Side-chain edits in a minibinder against a Chitinophagaceae AIG2-like protein

The target is a gamma-glutamylcyclotransferase AIG2-like domain-containing protein from Chitinophagaceae, possibly just one domain of it.

Target sequence: MTNLMQPDIYRLFVYGSLRSGFHNSVYNYISRYFVFDGMGTVQGKLFDMGEYPAAIPCTEEYFIIGELYHIAQVEEFGWVMEQLDDYEGLLVEPGGIPLYRRELVNVLFKNTAVTSWMYWYNRPVTNEPRIESGDYVAYKMRIGK

Starting minibinder, 85 residues: VPSGLTPEALARARRIVRQLRRLRAQFGPAAEAAIRAIAAEVAEDPLLSPEARRGLARFAEELLRGPAGEAFMNLLFHLDELRRQ

Modelled complex:
């Protein structure tokens, strides 16, 4: 069932390296263009791939904890998302497999569903550990002690 | 529009960035040598503006010295500045 008209979505849900809890430089870049709305969750499983997380959609009741943002100036959205797509490894040579893909999802935010962009992992997950809490920042802080 | 970010220059710079990131992920002396070789070529690349050459050379050096994620974020801030000129 194809949606013939879809409103432009200028929200971004981040759960991994783009979250405010990792680096001041990443937070500074996101906050240059986006306004923080609050914490939310997305139905999915989260895995530790070593250097980065893998979020995989699922039908089970597993949730990923993350941060919801909206663009401050809509005219900047195209530029900023192109840079983030490049950062997340979506821009590959012909025949390559992107590391992540960007899709619209429903984010549970303040007890309501809001539509937002999100990066899903786009390669196989086999034996990597699942992050049971769904909270990548808390997980990395715990193991980085 | 006065800028160091023509579509052609940006596309070329993006290809170089992807190549450097791929090499950085391989780890080892051969990958390090390849990164240094690309940095040297970039410094003399006649199709890149002086600002783009400096940004890419800095990116390559930062990839060799520290975390790849921080190097890329610094590059994104640099690209933002070039876009606004």

The target's site is mostly helical. It offers aromatic rings (Y29, Y33, W79, Y87), acids (E76, E82, D86, E93), the polar Q83 and the basic R32, and the binder meets it with helices 1 and 4. Every structure and outcome here comes from prediction rather than measurement, so real binding may differ. Each round starts from the running best, and residues belong to the binder unless assigned to the target.

1. E81W replaces a helix 4 glutamate that forms a salt bridge with target R32. The binder bearing E81W is predicted to underperform the running best, here the starting design. No reliable pose emerges, but trading a charge pair for a bulky ring is the likely cost.

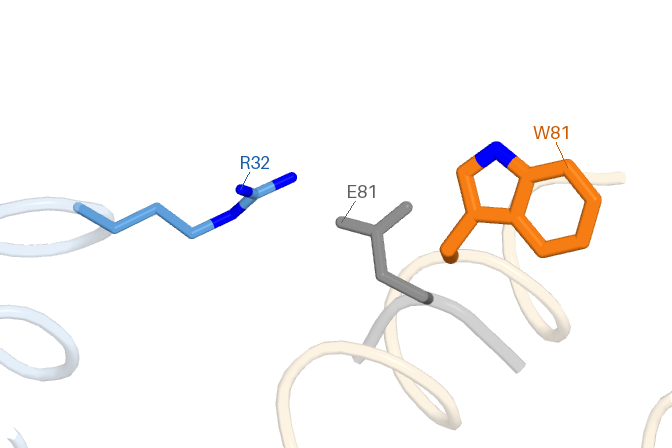
E81W beside target R32, with the old side chain gray, the new one orange and target residues blue. Throughout, dashed lines are the polar contacts of just the one model drawn; the text follows the consensus of the predictions, so the two can differ.

2. R18K+F77D alters both contact helices. R18 pairs with target D86 and rests on target L91, while F77 lies against target N28, Y29 and R32. With these edits included, the binder is expected to fall far short of the running best. Its placement is uncertain. A carboxylate probably substitutes poorly for the packed ring, though the lysine may share the blame.

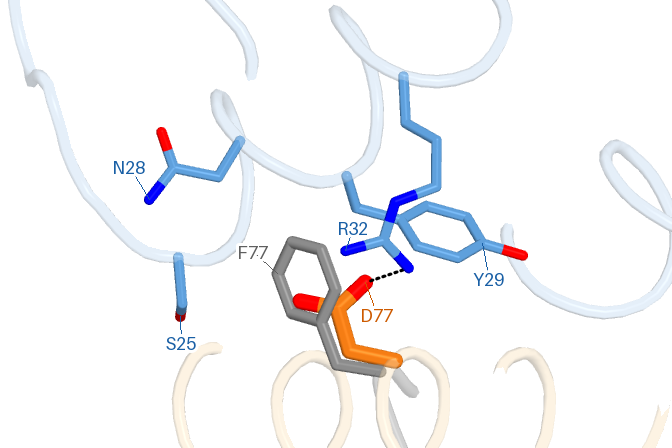
F77D with target S25, N28, Y29 and R32.

3. F27G+G69D changes a loop residue with no lasting target contact and a helix 4 glycine that grazes target Y87. Following these edits, the modelled complex is more stable, and both carry forward. D69 packs against target Y87 and hydrogen-bonds to it. Elsewhere, L10 reaches target W79 and E70 loses its hydrogen bond to target S25. Giving the tyrosine a polar partner plausibly helps, but the two edits cannot be separated.

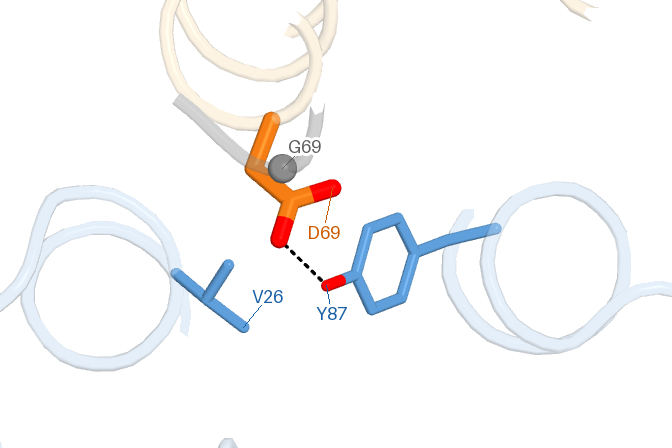
G69D with target V26 and Y87.

4. R22M replaces a helix 1 arginine that only brushes target E93. Honestly, the mutant looks like a wash in the prediction, so R22 stays. Methionine makes no consistent contact, suggesting that this position contributes little.

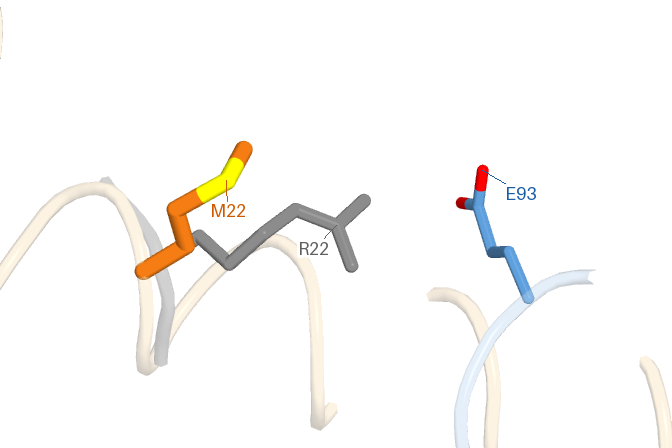
R22M with target E93.

5. L5G+E70W changes a loop leucine without a regular target partner and a helix 4 glutamate that skims target S25. The variant is computed to bind less favorably than the running best. With no dependable pose, I cannot tell whether the cause is a looser loop, a crowded tryptophan or something else.

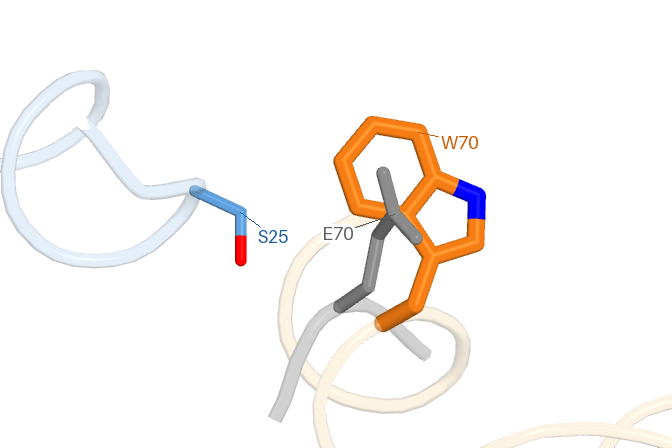
E70W with target S25.

6. R14Q replaces a helix 1 arginine that packs against target E82, forms a salt bridge with it and hydrogen-bonds to target Q83. The binder bearing R14Q is predicted to underperform the running best. Its contacts are unresolved, but glutamine is neutral, so the lost charge pair probably matters.

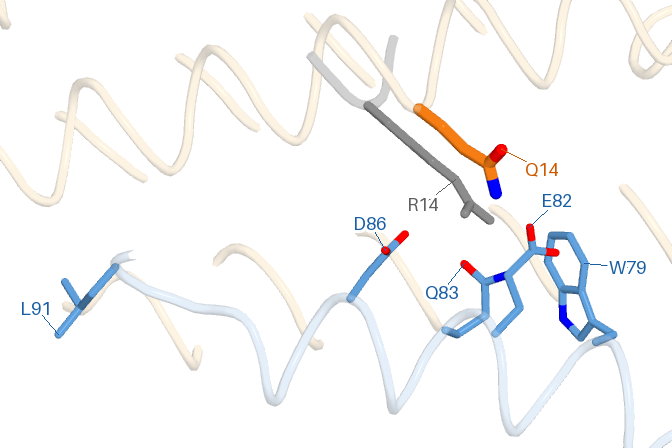
R14Q with target W79, E82, Q83, D86 and L91.

7. D80N changes a helix 4 aspartate that hydrogen-bonds to target Y29, Y33 and W79 and nestles against both tyrosines. As long as D80N is included, the binder is expected to trail the running best by a wide margin. No clear pose results. Tyrosine hydroxyls and an indole NH suit a charged acceptor, and a neutral amide probably serves them poorly despite its similar shape.

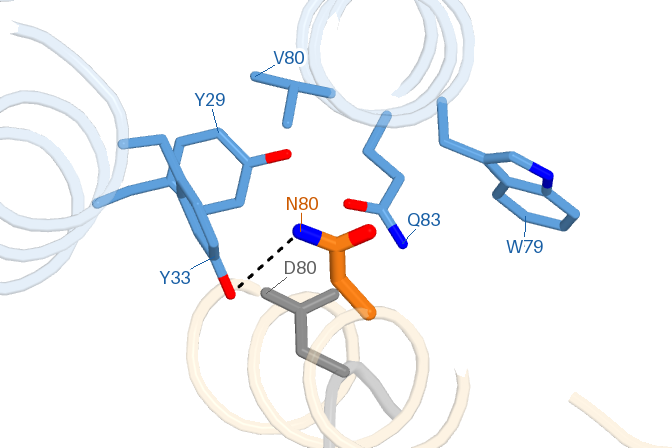
D80N with target Y29, Y33, W79, V80 and Q83.

8. R14N puts a short amide in place of the arginine that engages target E82 and Q83. Following this edit, the modelled complex is much less stable, and its geometry is doubtful. Asparagine lacks the charge, as glutamine does, and its even shorter reach may explain the larger penalty.

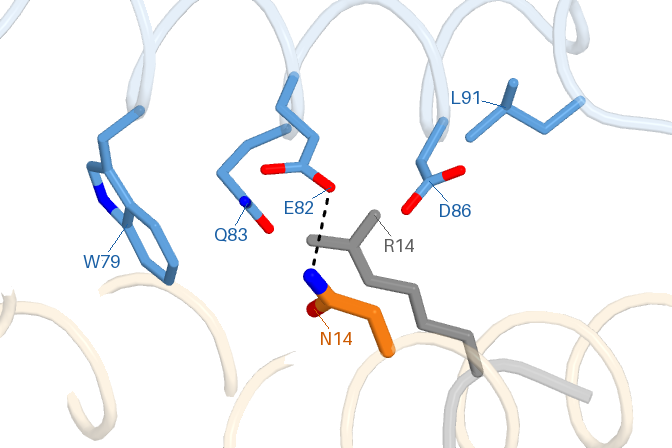
R14N with target W79, E82, Q83, D86 and L91.

9. F77I+D80M replaces the ring lying on target N28, Y29 and R32 and the aspartate bonded to target Y29, Y33 and W79. In the prediction, this mutant looks like a big step backward. It cannot be placed reliably. Methionine's inability to reproduce those hydrogen bonds could be enough, given round 7, leaving the isoleucine's effect unknown.

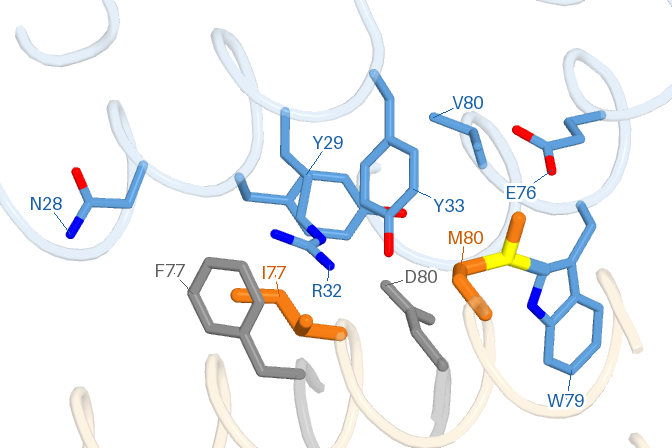
F77I+D80M with target N28, Y29, R32, Y33 and W79.

10. L79K changes the helix 4 leucine that leans on target W79. The variant is computed to bind far less favorably than the running best. There is no trustworthy pose, but a charge presumably costs too much to bury in this nonpolar contact.

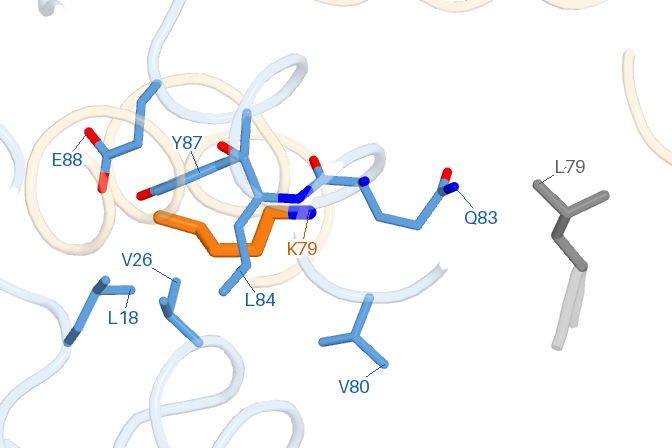
L79K laid onto the earlier design's pose, with target residues including V80, Q83, L84 and Y87.

11. L79Y replaces that same leucine against target W79. The binder bearing L79Y is predicted to outperform the running best by a wide margin, and the edit carries forward. Y79 still packs against the tryptophan, while R14 shifts its packing from target E82 to target D86 and R21 settles on target Y87. A broad aromatic face probably fits the indole better than leucine or lysine does.

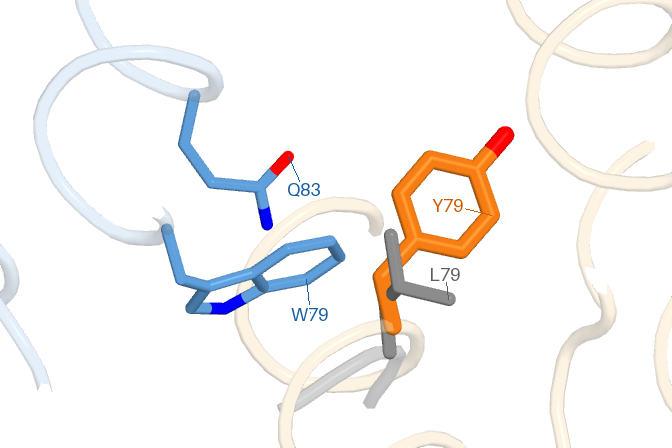
L79Y with target W79 and Q83.

12. R14Y+R15V replaces neighbors on helix 1. R14 now forms salt bridges with target E82 and D86 and a hydrogen bond with target Q83, while R15 just reaches target E93. With both edits included, the binder is expected to do far worse than the running best. Y14 keeps the hydrogen bond and packs against target W79, and V15 has no stable partner. The lost salt bridges are the likeliest cause, consistent with the other R14 edits, though R15V may contribute.

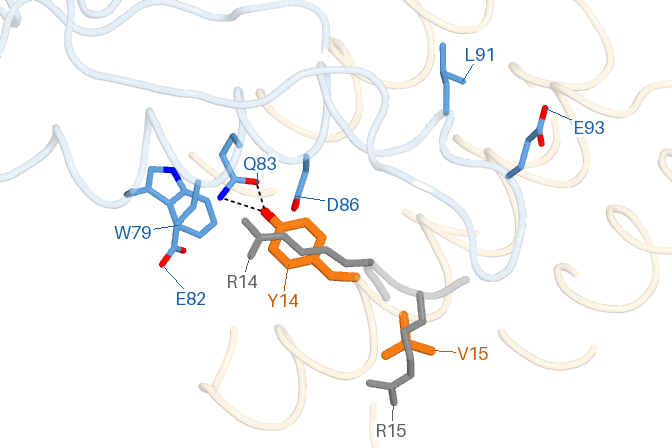
R14Y+R15V with target W79, E82, Q83, D86, L91 and E93.

13. R18K+R83K swaps two arginines for lysines. R18 rests on target L91, hydrogen-bonds to its backbone and pairs with target E93, while R83 pairs with target E76 and lies on target W79. Following these edits, the modelled complex is much less stable, with no well-defined pose. Both charges survive, so arginine's reach or flat, hydrogen-bonding head probably matters at one or both positions.

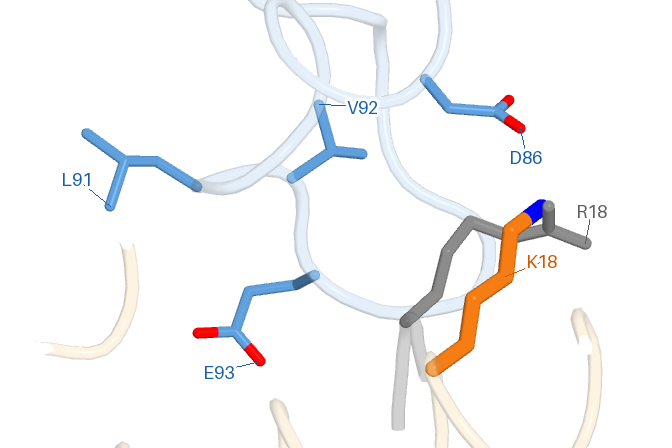
R18K with target D86, L91, V92 and E93.

14. R83F replaces the helix 4 arginine that contacts target E76 and W79. Frankly, the prediction makes this mutant look like a large step backward. The new contacts are uncertain, but phenylalanine cannot form the salt bridge, and any ring packing apparently fails to compensate.

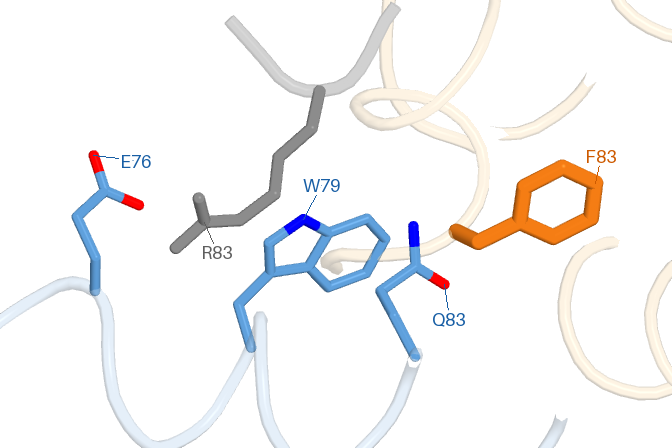
R83F laid onto the earlier design's pose, with target E76, W79 and Q83.

15. F72K changes a helix 4 ring that sits against target D86 and Y87. The variant is computed to bind far less favorably than the running best, and it finds no convincing pose. Despite the nearby acid, this spot seems to need packing surface more than a positive charge.

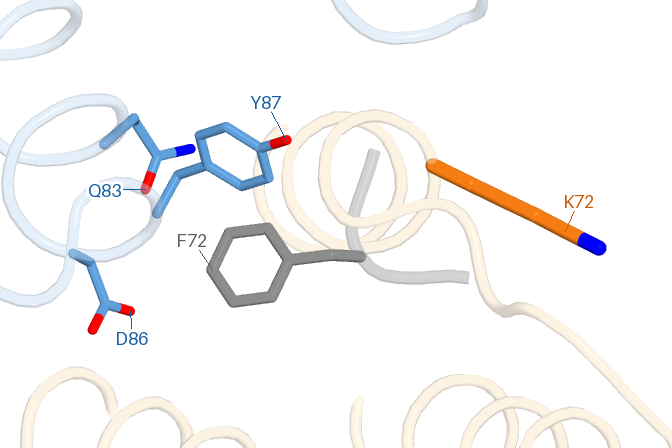
F72K laid onto the earlier design's pose, with target Q83, D86 and Y87.

16. A52M enlarges a helix 3 residue that has no sustained target contact. The binder bearing A52M is predicted to outperform the running best, and the edit carries forward. M52 also stays off the target, although D69 gains a hydrogen bond to target H23. The effect may be indirect, as the contacts do not show how it arises.

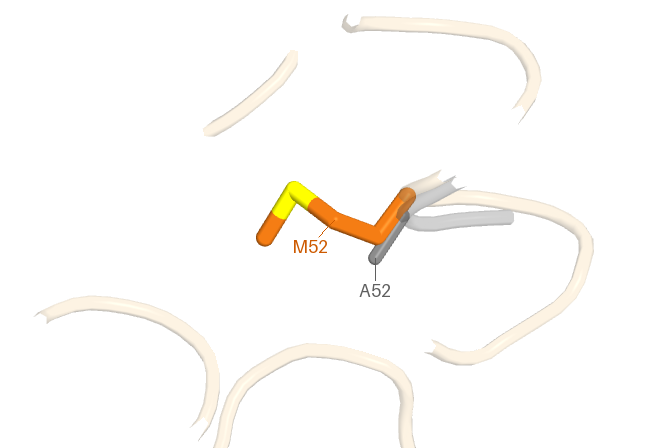
A52M, with no target residue close enough to be drawn.

17. L5I changes the loop leucine, which by now lies against target W79. With L5I included, the binder is expected to track the running best closely, and L5 stays. Isoleucine only grazes the tryptophan, suggesting that this contact is a minor one.

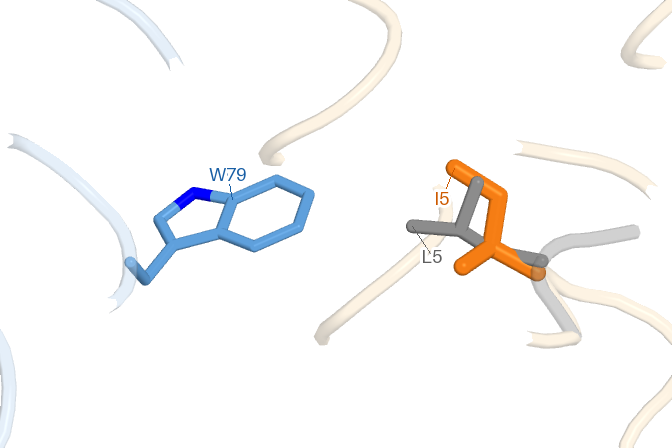
L5I with target W79.

The best design overall carries F27G+A52M+G69D+L79Y. It is predicted to bind far better than the start, with a confidently modelled interface.

Final sequence: VPSGLTPEALARARRIVRQLRRLRAQGGPAAEAAIRAIAAEVAEDPLLSPEMRRGLARFAEELLRGPADEAFMNLLFHYDELRRQ

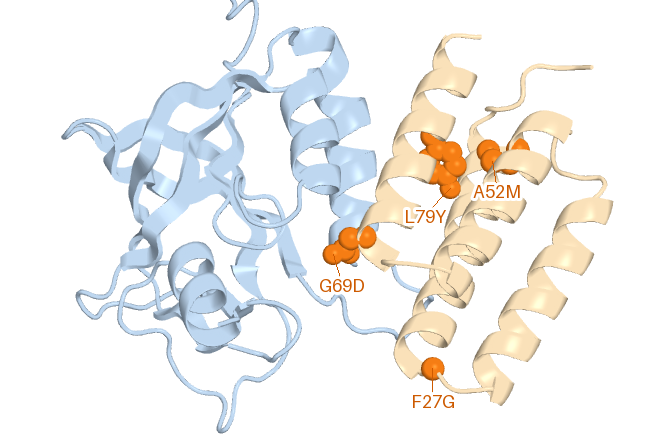
The whole final complex, with the target pale blue, the binder pale orange and side chains that differ from the start as orange spheres.

The predictions favor a binder whose helix 4 covers the target's aromatic residues: F72 on target Y87, M73, L76 and F77 around target Y29, and a tyrosine at position 79 on target W79. Among those rings they favor a carboxylate at position 80, hydrogen-bonded to target Y29, Y33, W79 and Q83. D69 adds bonds to target H23 and Y87, although its predicted benefit is seen only together with F27G.

Facing the target's acids, they favor arginines: R14 for target E82 and D86, R83 for target E76, and probably R18, never edited alone, for the target loop spanning L91 to E93. Positions 5 and 22 tolerate isoleucine and methionine, respectively. The predictions argue against neutralizing R14, D80 or R83, putting lysine at packing positions 72 or 79, placing tryptophan at position 81, or assuming that lysine can stand in for arginine.